Designing a minibinder against an alphaproteobacterial peroxiredoxin

How do you cover a greasy patch without stranding the charges beside it? This site on a peroxiredoxin from Alphaproteobacteria mixes nonpolar helical surface with acidic side chains and loops, and any polar group a binder buries there needs a partner to replace its water. All structures and outcomes here are computed predictions, with nothing measured.

Target: MIKNNLNIIIHSKFIDKIHYGLTLGTASKALDHDVILFFSMKSIYALTLDNENLGWTNLTTEDGASAHSFDKSLKDKNIVCFEELLQMCNELEIKFMICEMGLKFLNLNYSDLRKDIKLYDGGLITLLDNSENTNSRLLFI

Starting 69-residue binder: MKKKVKLIKKAQKMVKRARKLAKKYKDEEEAYPLEEAIERIENGDPEAVEDFFNSFAALKRVAKRLEKQ

Here is the predicted structure of the unmutated complex.
């Protein structure tokens, strides 16, 4: 039986939607599915680091709440917070990929991204090829 | 066909660490949901995986707060 893949294009700039994409990834990976998180366009800001300023702290929810307010709400309800969830993704060895077109559009380089998350080689075509060559699902968030 | 909850090795290591943490902080309210989630995983309930991550994070936050007191 072929192992399932869950490939998630994270397109949204909203921290609450990105958080749920990571949630899907961690649950699937823990249950022995292969997971790729492909960050495209403005979602890439969630992975930036500028002089200790983690980029996800500058994002907002769909309803306009700050990232810090969102994190506080998660803590108050005993739900994993964004940074904790991101580190869990890293510990589970979920594959992070970055859209090179997105980097170019945002005037970012790979050097602008946090170093503690290993980025896997390839772009959109690599992701699409992976989705065809395995028993996989492709989600867009 | 009945499937057990089968965690990858990295997740199994997390469960081990979480169990030790729950034992260390057994008097804290946040330890109970974590122990329950771990038991559900071991009894074959895959829905407990998300509860595990949430409750593990919650207890770790409590542990950090208490260690700074």
């Amino acid at each position: 039986m072929i192992k399932n893949n869950l490939n998630i294009i994270i397109h949204s700039k909203f921290i609450d939607k990105i958080h749920y994409g990571l949630t899907l990834g961690t649950a699937s990976k823990a249950l022995d599915h292969d997971v790729i998180l492909f960050f495209s366009m403005k979602s890439i800001y969630a992975l930036t680091l500028d002089n200790e300023n983690l980029g996800w702290t500058n994002l907002t929810t769909e309803d306009g709440a700050s990232a810090h307010s969102f994190d506080k709400s998660l803590k108050d309800k005993n739900i994993v917070c964004f940074e904790e969830l991101l580190q869990m993704c890293n510990e589970l060895e979920i594959k992070f990929m970055i859209c090179e077109m997105g980097l170019k559009f945002l005037n970012l380089n790979y050097s602008d991204l946090r170093k503690d998350i290993k980025l896997y080689d390839g772009g959109l075509i690599t992701l699409l090829d992976n989705s065809e060559n395995t028993n996989s699902r492709l989600l867009f968030i | 066909m009945k499937k057990k909850v089968k965690l990858i090795k990295k997740a199994q290591k997390m469960v081990k660490r979480a169990r030790k943490l729950a034992k260390k902080y057994k008097d804290e309210e946040e330890a109970y949901p974590l122990e329950e989630a771990i038991e559900r995983i071991e009894n074959g309930d895959p829905e407990a995986v998300e509860d595990f991550f949430n409750s593990f994070a919650a207890l770790k936050r409590v542990a950090k707060r208490l260690e700074k007191q």

Changed residues always belong to the binder, and the partners they touch belong to the target. Each trial builds on the current lead, initially the starting design.

Trial 1 is Glu50Asp + Phe53Met + Ala58Leu + Arg61His, all in binder helix 3. Glu50 touches Thr23, Phe53 rests on Thr26, Ala30, Met88 and Leu92, and Ala58 meets Asn78. Arg61 lies against Lys75, hydrogen-bonds to the Ile79 backbone and forms a salt bridge with Glu84. With these changes, predicted binding weakens sharply. No reliable pose emerges, so blame is hard to place.

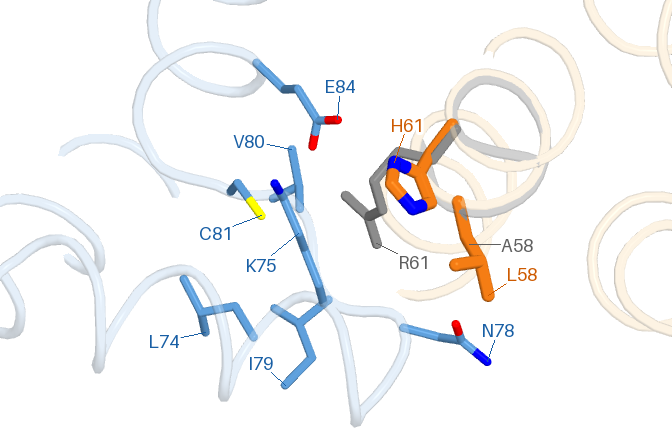
Arg61His and Ala58Leu overlaid on the earlier pose near Lys75, Asn78 and Glu84, with old side chains gray, new ones orange and target residues blue. The close-ups each come from a single predicted structure, whose polar contacts are dashed; the text follows the consensus of the predictions, so the two can differ.

Trial 2, Phe53Tyr + Ala57Asn, alters the ring on that mostly nonpolar patch and the methyl against Val80. The predicted effect is strongly unfavorable, and the binder finds no convincing placement. Both changes put polar groups against greasy surface, which plausibly costs desolvation energy.

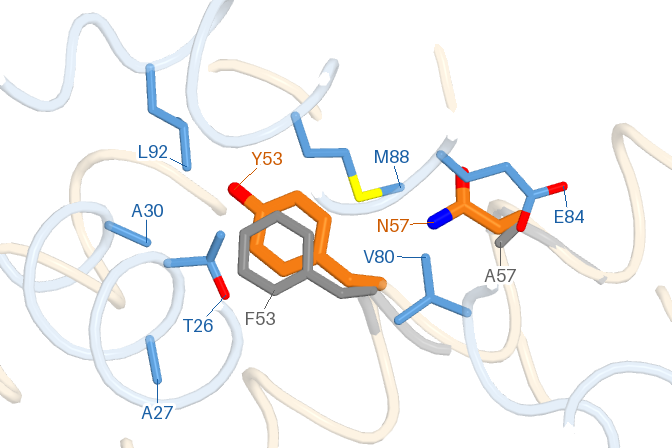
Phe53Tyr and Ala57Asn overlaid on the earlier pose near Ala30, Val80, Met88 and Leu92.

Trial 3 is Ile8Ser, in the binder's N-terminal loop. Ile8 touches Lys29, Ala30 and Asp32, with a main-chain hydrogen bond to Ala30. Predicted affinity turns out higher, making this the current lead. Ser8 keeps that bond and the Asp32 contact, while binder Leu7 leaves Ala30. A small polar residue may suit this charged edge better than isoleucine.

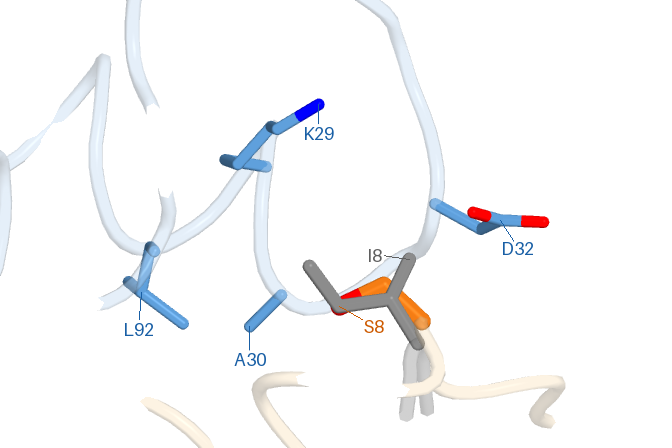
Ile8Ser beside Lys29, Ala30 and Asp32.

Trial 4 is Lys10Gly + Arg61Tyr. Lys10, in helix 1, lies on Leu92 and pairs with Glu93, while Arg61 holds Glu84 and the Ile79 backbone. Modelled binding afterward is much weaker. Gly10 only grazes Leu92, and Tyr61 keeps just Lys75. Losing both salt bridges is a likely cause, and glycine may also loosen the helix.

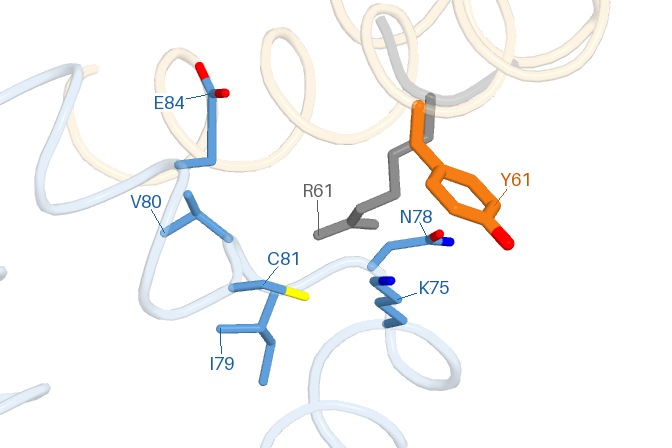
Arg61Tyr near Lys75, Ile79 and Glu84.

Trial 5 is Lys60Arg, at a helix 3 residue that hardly reaches Met88. With this change, predicted binding weakens. Arg60 gains a salt bridge to Glu91, while binder Arg61 loses its packing on Glu84. The contacts don't clearly explain the decline, but an added ion pair evidently guarantees nothing.

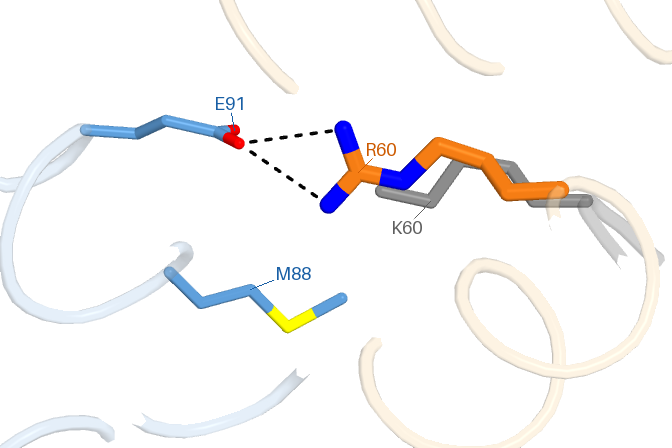
Lys60Arg near Met88 and Glu91.

Trial 6, Val49Tyr, replaces a helix 3 side chain resting on Leu31. The computed effect is very unfavorable. Tyr49 settles on Ala30, and binder residues Ser8, Ala11 and Phe53 all lose their hold on that alanine. The large ring appears to crowd out its neighbors.

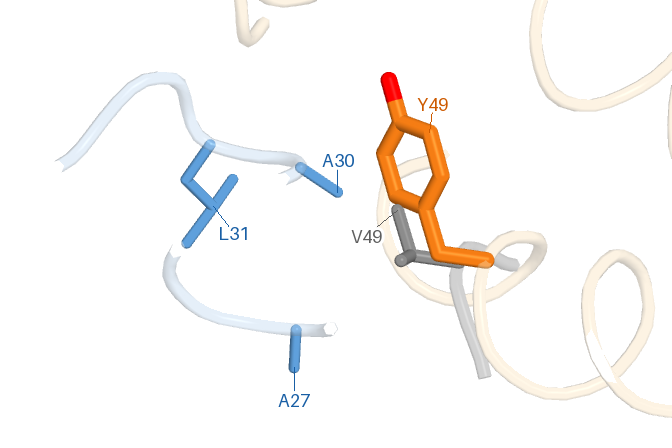
Val49Tyr beside Ala27, Ala30 and Leu31.

Trial 7 is Asn54Ser + Lys60Arg. Asn54 touches Ile79 and hydrogen-bonds to the Val80 backbone, while Lys60 skims Met88. Predicted affinity comes out far lower. Ser54 keeps the same partners, and Arg60 again reaches Glu91. The drop exceeds that of Lys60Arg alone, implicating serine, though the contacts don't show why.

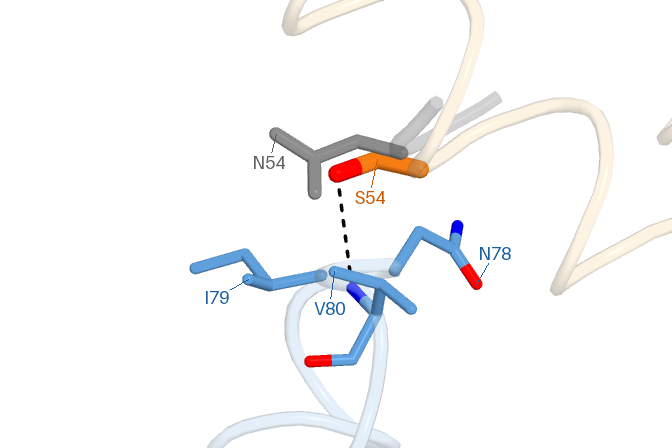
Asn54Ser beside Asn78, Ile79 and Val80.

Trial 8 is Val5Ala + Ala11Ser + Phe53Leu + Lys60Arg. Val5 and Lys60 brush Leu31 and Met88 respectively, Ala11 sits on Ala30, and Phe53 spans Thr26, Ala30, Met88 and Leu92. Binding is expected to be much weaker. Leu53 reaches only Thr26, Ser11 trades Ala30 for a hydrogen bond to the Lys29 backbone, and binder Ser8 loses its Ala30 bond. Thinner nonpolar coverage probably contributes.

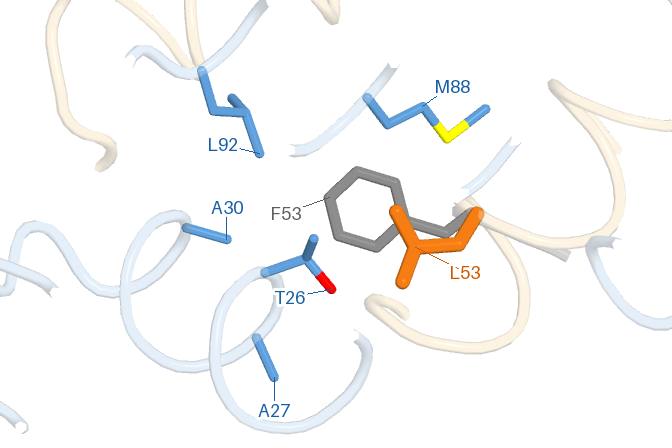
Phe53Leu among Thr26, Ala30, Met88 and Leu92.

Trial 9 is Ser8Tyr + Lys10Arg + Lys60Leu + Arg61Trp. Ser8 bonds to Ala30, Lys10 pairs with Glu93, Lys60 skims Met88, and Arg61 pairs with Glu84. With this set, predicted binding falls steeply, leaving no trustworthy pose. Removing two positive charges near the target's glutamates could matter, as could the added bulk.

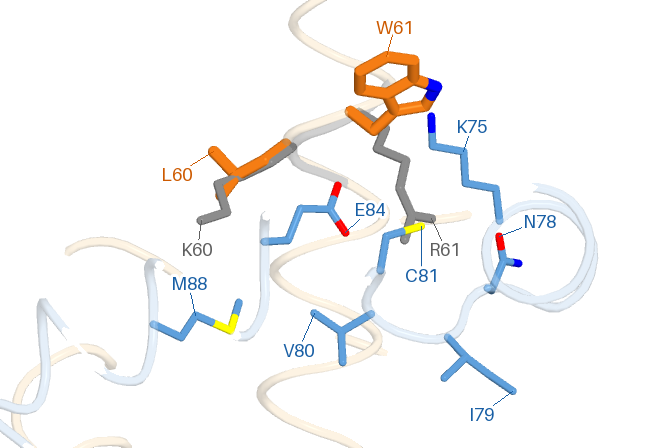
Arg61Trp and Lys60Leu overlaid on the earlier pose near Lys75, Glu84 and Met88.

Trial 10 is Lys4Pro + Lys10Gln + Lys16Glu + Lys60Arg. Lys4 and Lys16 have no lasting partners, Lys10 meets Leu92 and Glu93, and Lys60 is marginal at Met88. The predicted effect is favorable, and all four changes enter the current lead. Gln10 keeps its partners, now hydrogen-bonding to Glu93. Arg60 pairs with Glu91, binder Ser8 bonds to the Lys29 backbone, and Pro4 and Glu16 stay off the interface. Since Lys60Arg alone did worse, the gain presumably depends on the other changes, though none is isolated.

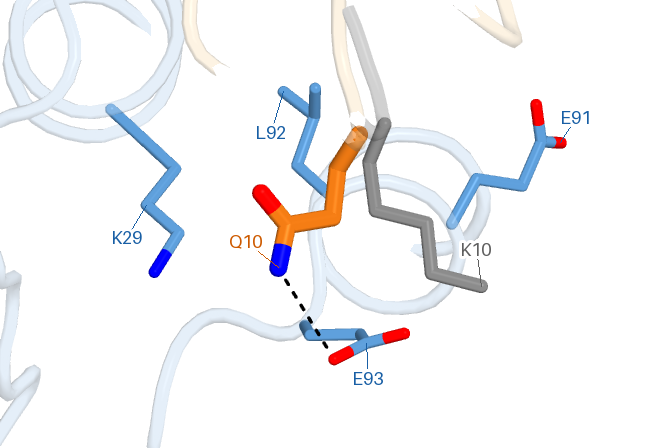
Lys10Gln near Leu92 and Glu93.

Trial 11 is Phe53His + Ala57Glu. Phe53 covers the patch from Thr26 to Leu92, and Ala57 now touches Val80 and Glu84. Computed affinity turns out far lower, with no dependable pose. Histidine is a polar substitute on greasy surface, and Glu57 may be repelled by target Glu84.

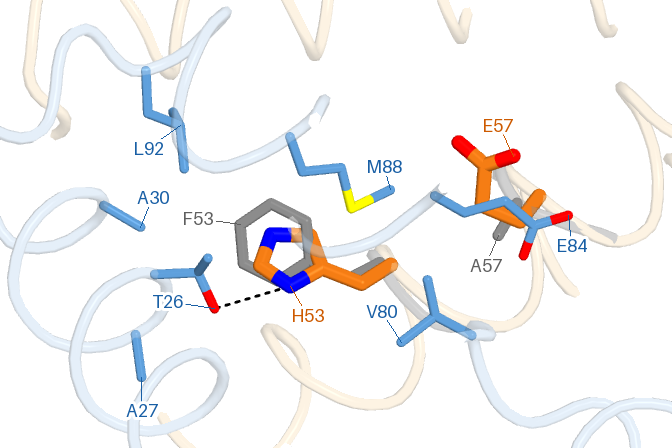
Phe53His and Ala57Glu near Ala30, Val80, Glu84 and Met88.

Trial 12 is Gln10Ile + Met14Tyr + Asn54Val + Arg61Leu. Gln10, Asn54 and Arg61 hydrogen-bond to Glu93, Val80 and Ile79 respectively, while Met14 in helix 1 lies across Met88, Glu91 and Leu92. Predicted binding is much weaker. Those bonds and Arg61's salt bridge vanish, and binder Phe53 slips off Ala30. Tyr14 bonds to Glu91, and binder Arg60 and Lys64 pair with Glu84, apparently without making up the loss.

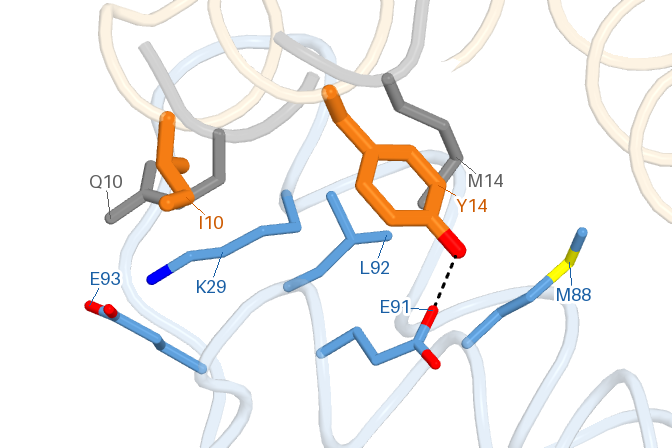
Gln10Ile and Met14Tyr near Met88, Glu91, Leu92 and Glu93.

Trial 13 is Val49Ile + Asn54His. Val49 now only brushes Ala30 and Leu31, and Asn54 holds Ile79 and the Val80 backbone. With this pair, predicted binding holds about steady, so the current lead stays. Ile49 fits more closely against both partners, and His54 preserves asparagine's contacts. Both look tolerated, unless their effects cancel.

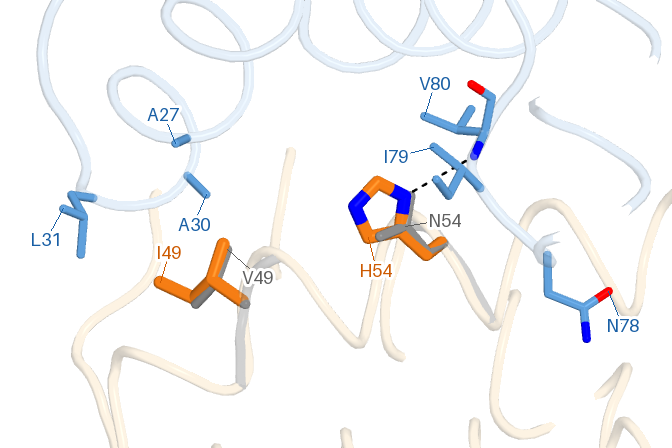
Asn54His and Val49Ile near Ala30, Leu31, Ile79 and Val80.

Trial 14 is Pro46Glu + Phe56Leu, both in helix 3. Pro46 has no consistent partner, and Phe56 rests on Met88. The modelled effect is favorable, and the pair joins the current lead. Glu46 reaches Leu31, Leu56 stays on Met88, and binder Arg61 regains packing on Glu84, although binder Arg17 loses its Glu91 salt bridge. The helix may seat better, but neither change can claim sole credit.

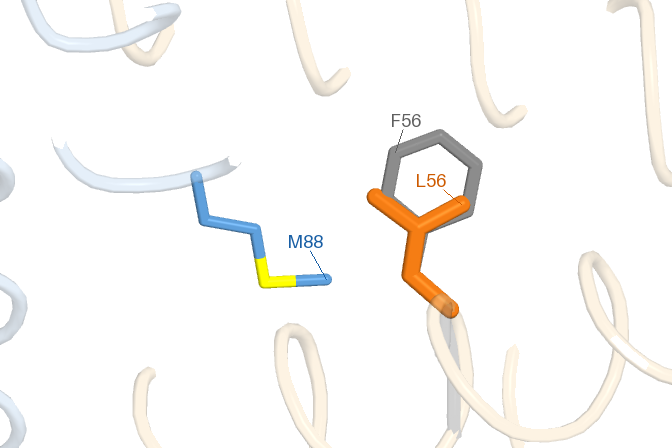
Phe56Leu beside Met88.

Trial 15 is Ala58Leu, where alanine scarcely reaches Asn78. Predicted affinity is essentially unchanged, and the change isn't kept. Leu58 does lean on Asn78, but nonpolar contact with a polar loop residue probably earns little.

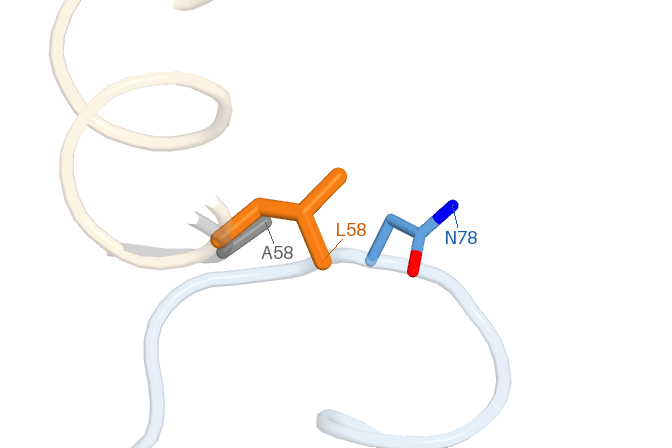
Ala58Leu beside Asn78.

Trial 16 is Ser8Tyr + Arg61Gln. Ser8 bonds to the Lys29 and Ala30 backbones, and Arg61 engages Lys75, Ile79 and Glu84. Binding is predicted to be weaker. Tyr8 keeps the Ala30 bond and gains one to Glu93, but binder Gln10 loses its own Glu93 bond and its Leu92 contact. Gln61 merely grazes Lys75. Either disruption could account for the decline.

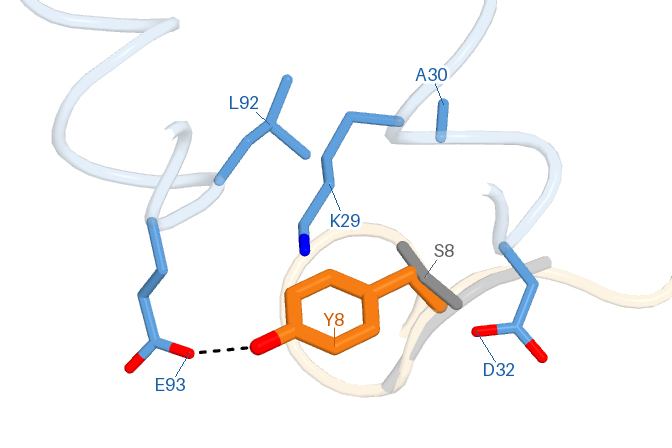
Ser8Tyr among Lys29, Ala30, Asp32 and Glu93.

The best design is the one from trial 14, carrying Lys4Pro + Ile8Ser + Lys10Gln + Lys16Glu + Pro46Glu + Phe56Leu + Lys60Arg. It is predicted to bind far better than the start, with a confidently modelled interface.

Final binder: MKKPVKLSKQAQKMVERARKLAKKYKDEEEAYPLEEAIERIENGDEEAVEDFFNSLAALRRVAKRLEKQ

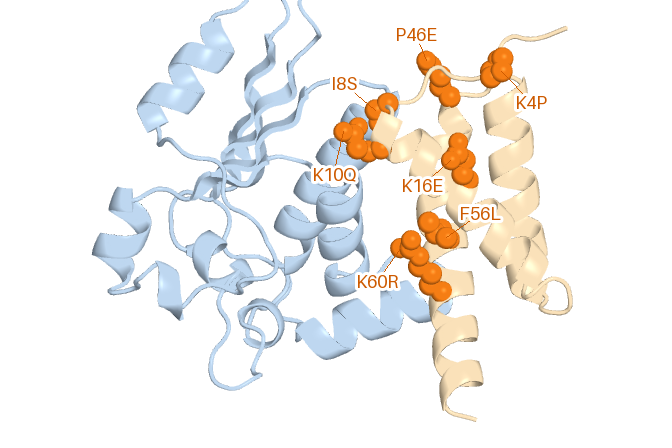
The whole final complex, target pale blue and binder pale orange, with side chains that differ from the start as orange spheres.

The predictions favor a nonpolar center: binder Phe53 over target Thr26, Ala30, Met88 and Leu92, supported by Met14 and Leu56, with small Ala11 on Ala30 and Ala57 on Val80. Around it they favor polar residues with specific partners: Ser8 at the Lys29 and Ala30 backbones, Gln10 at Glu93, Asn54 or perhaps histidine at the Val80 backbone, and Arg61 at Glu84 and Ile79. Glu46 on Leu31 and Arg60 on Glu91 are favored only in combination with other changes.

Every variant replacing Phe53 or Arg61 fares worse, though always alongside other changes. The predictions also argue against a bulky ring at binder position 49, serine at 54 and probably polar side chains at 57, and against adding contacts that displace those already in place.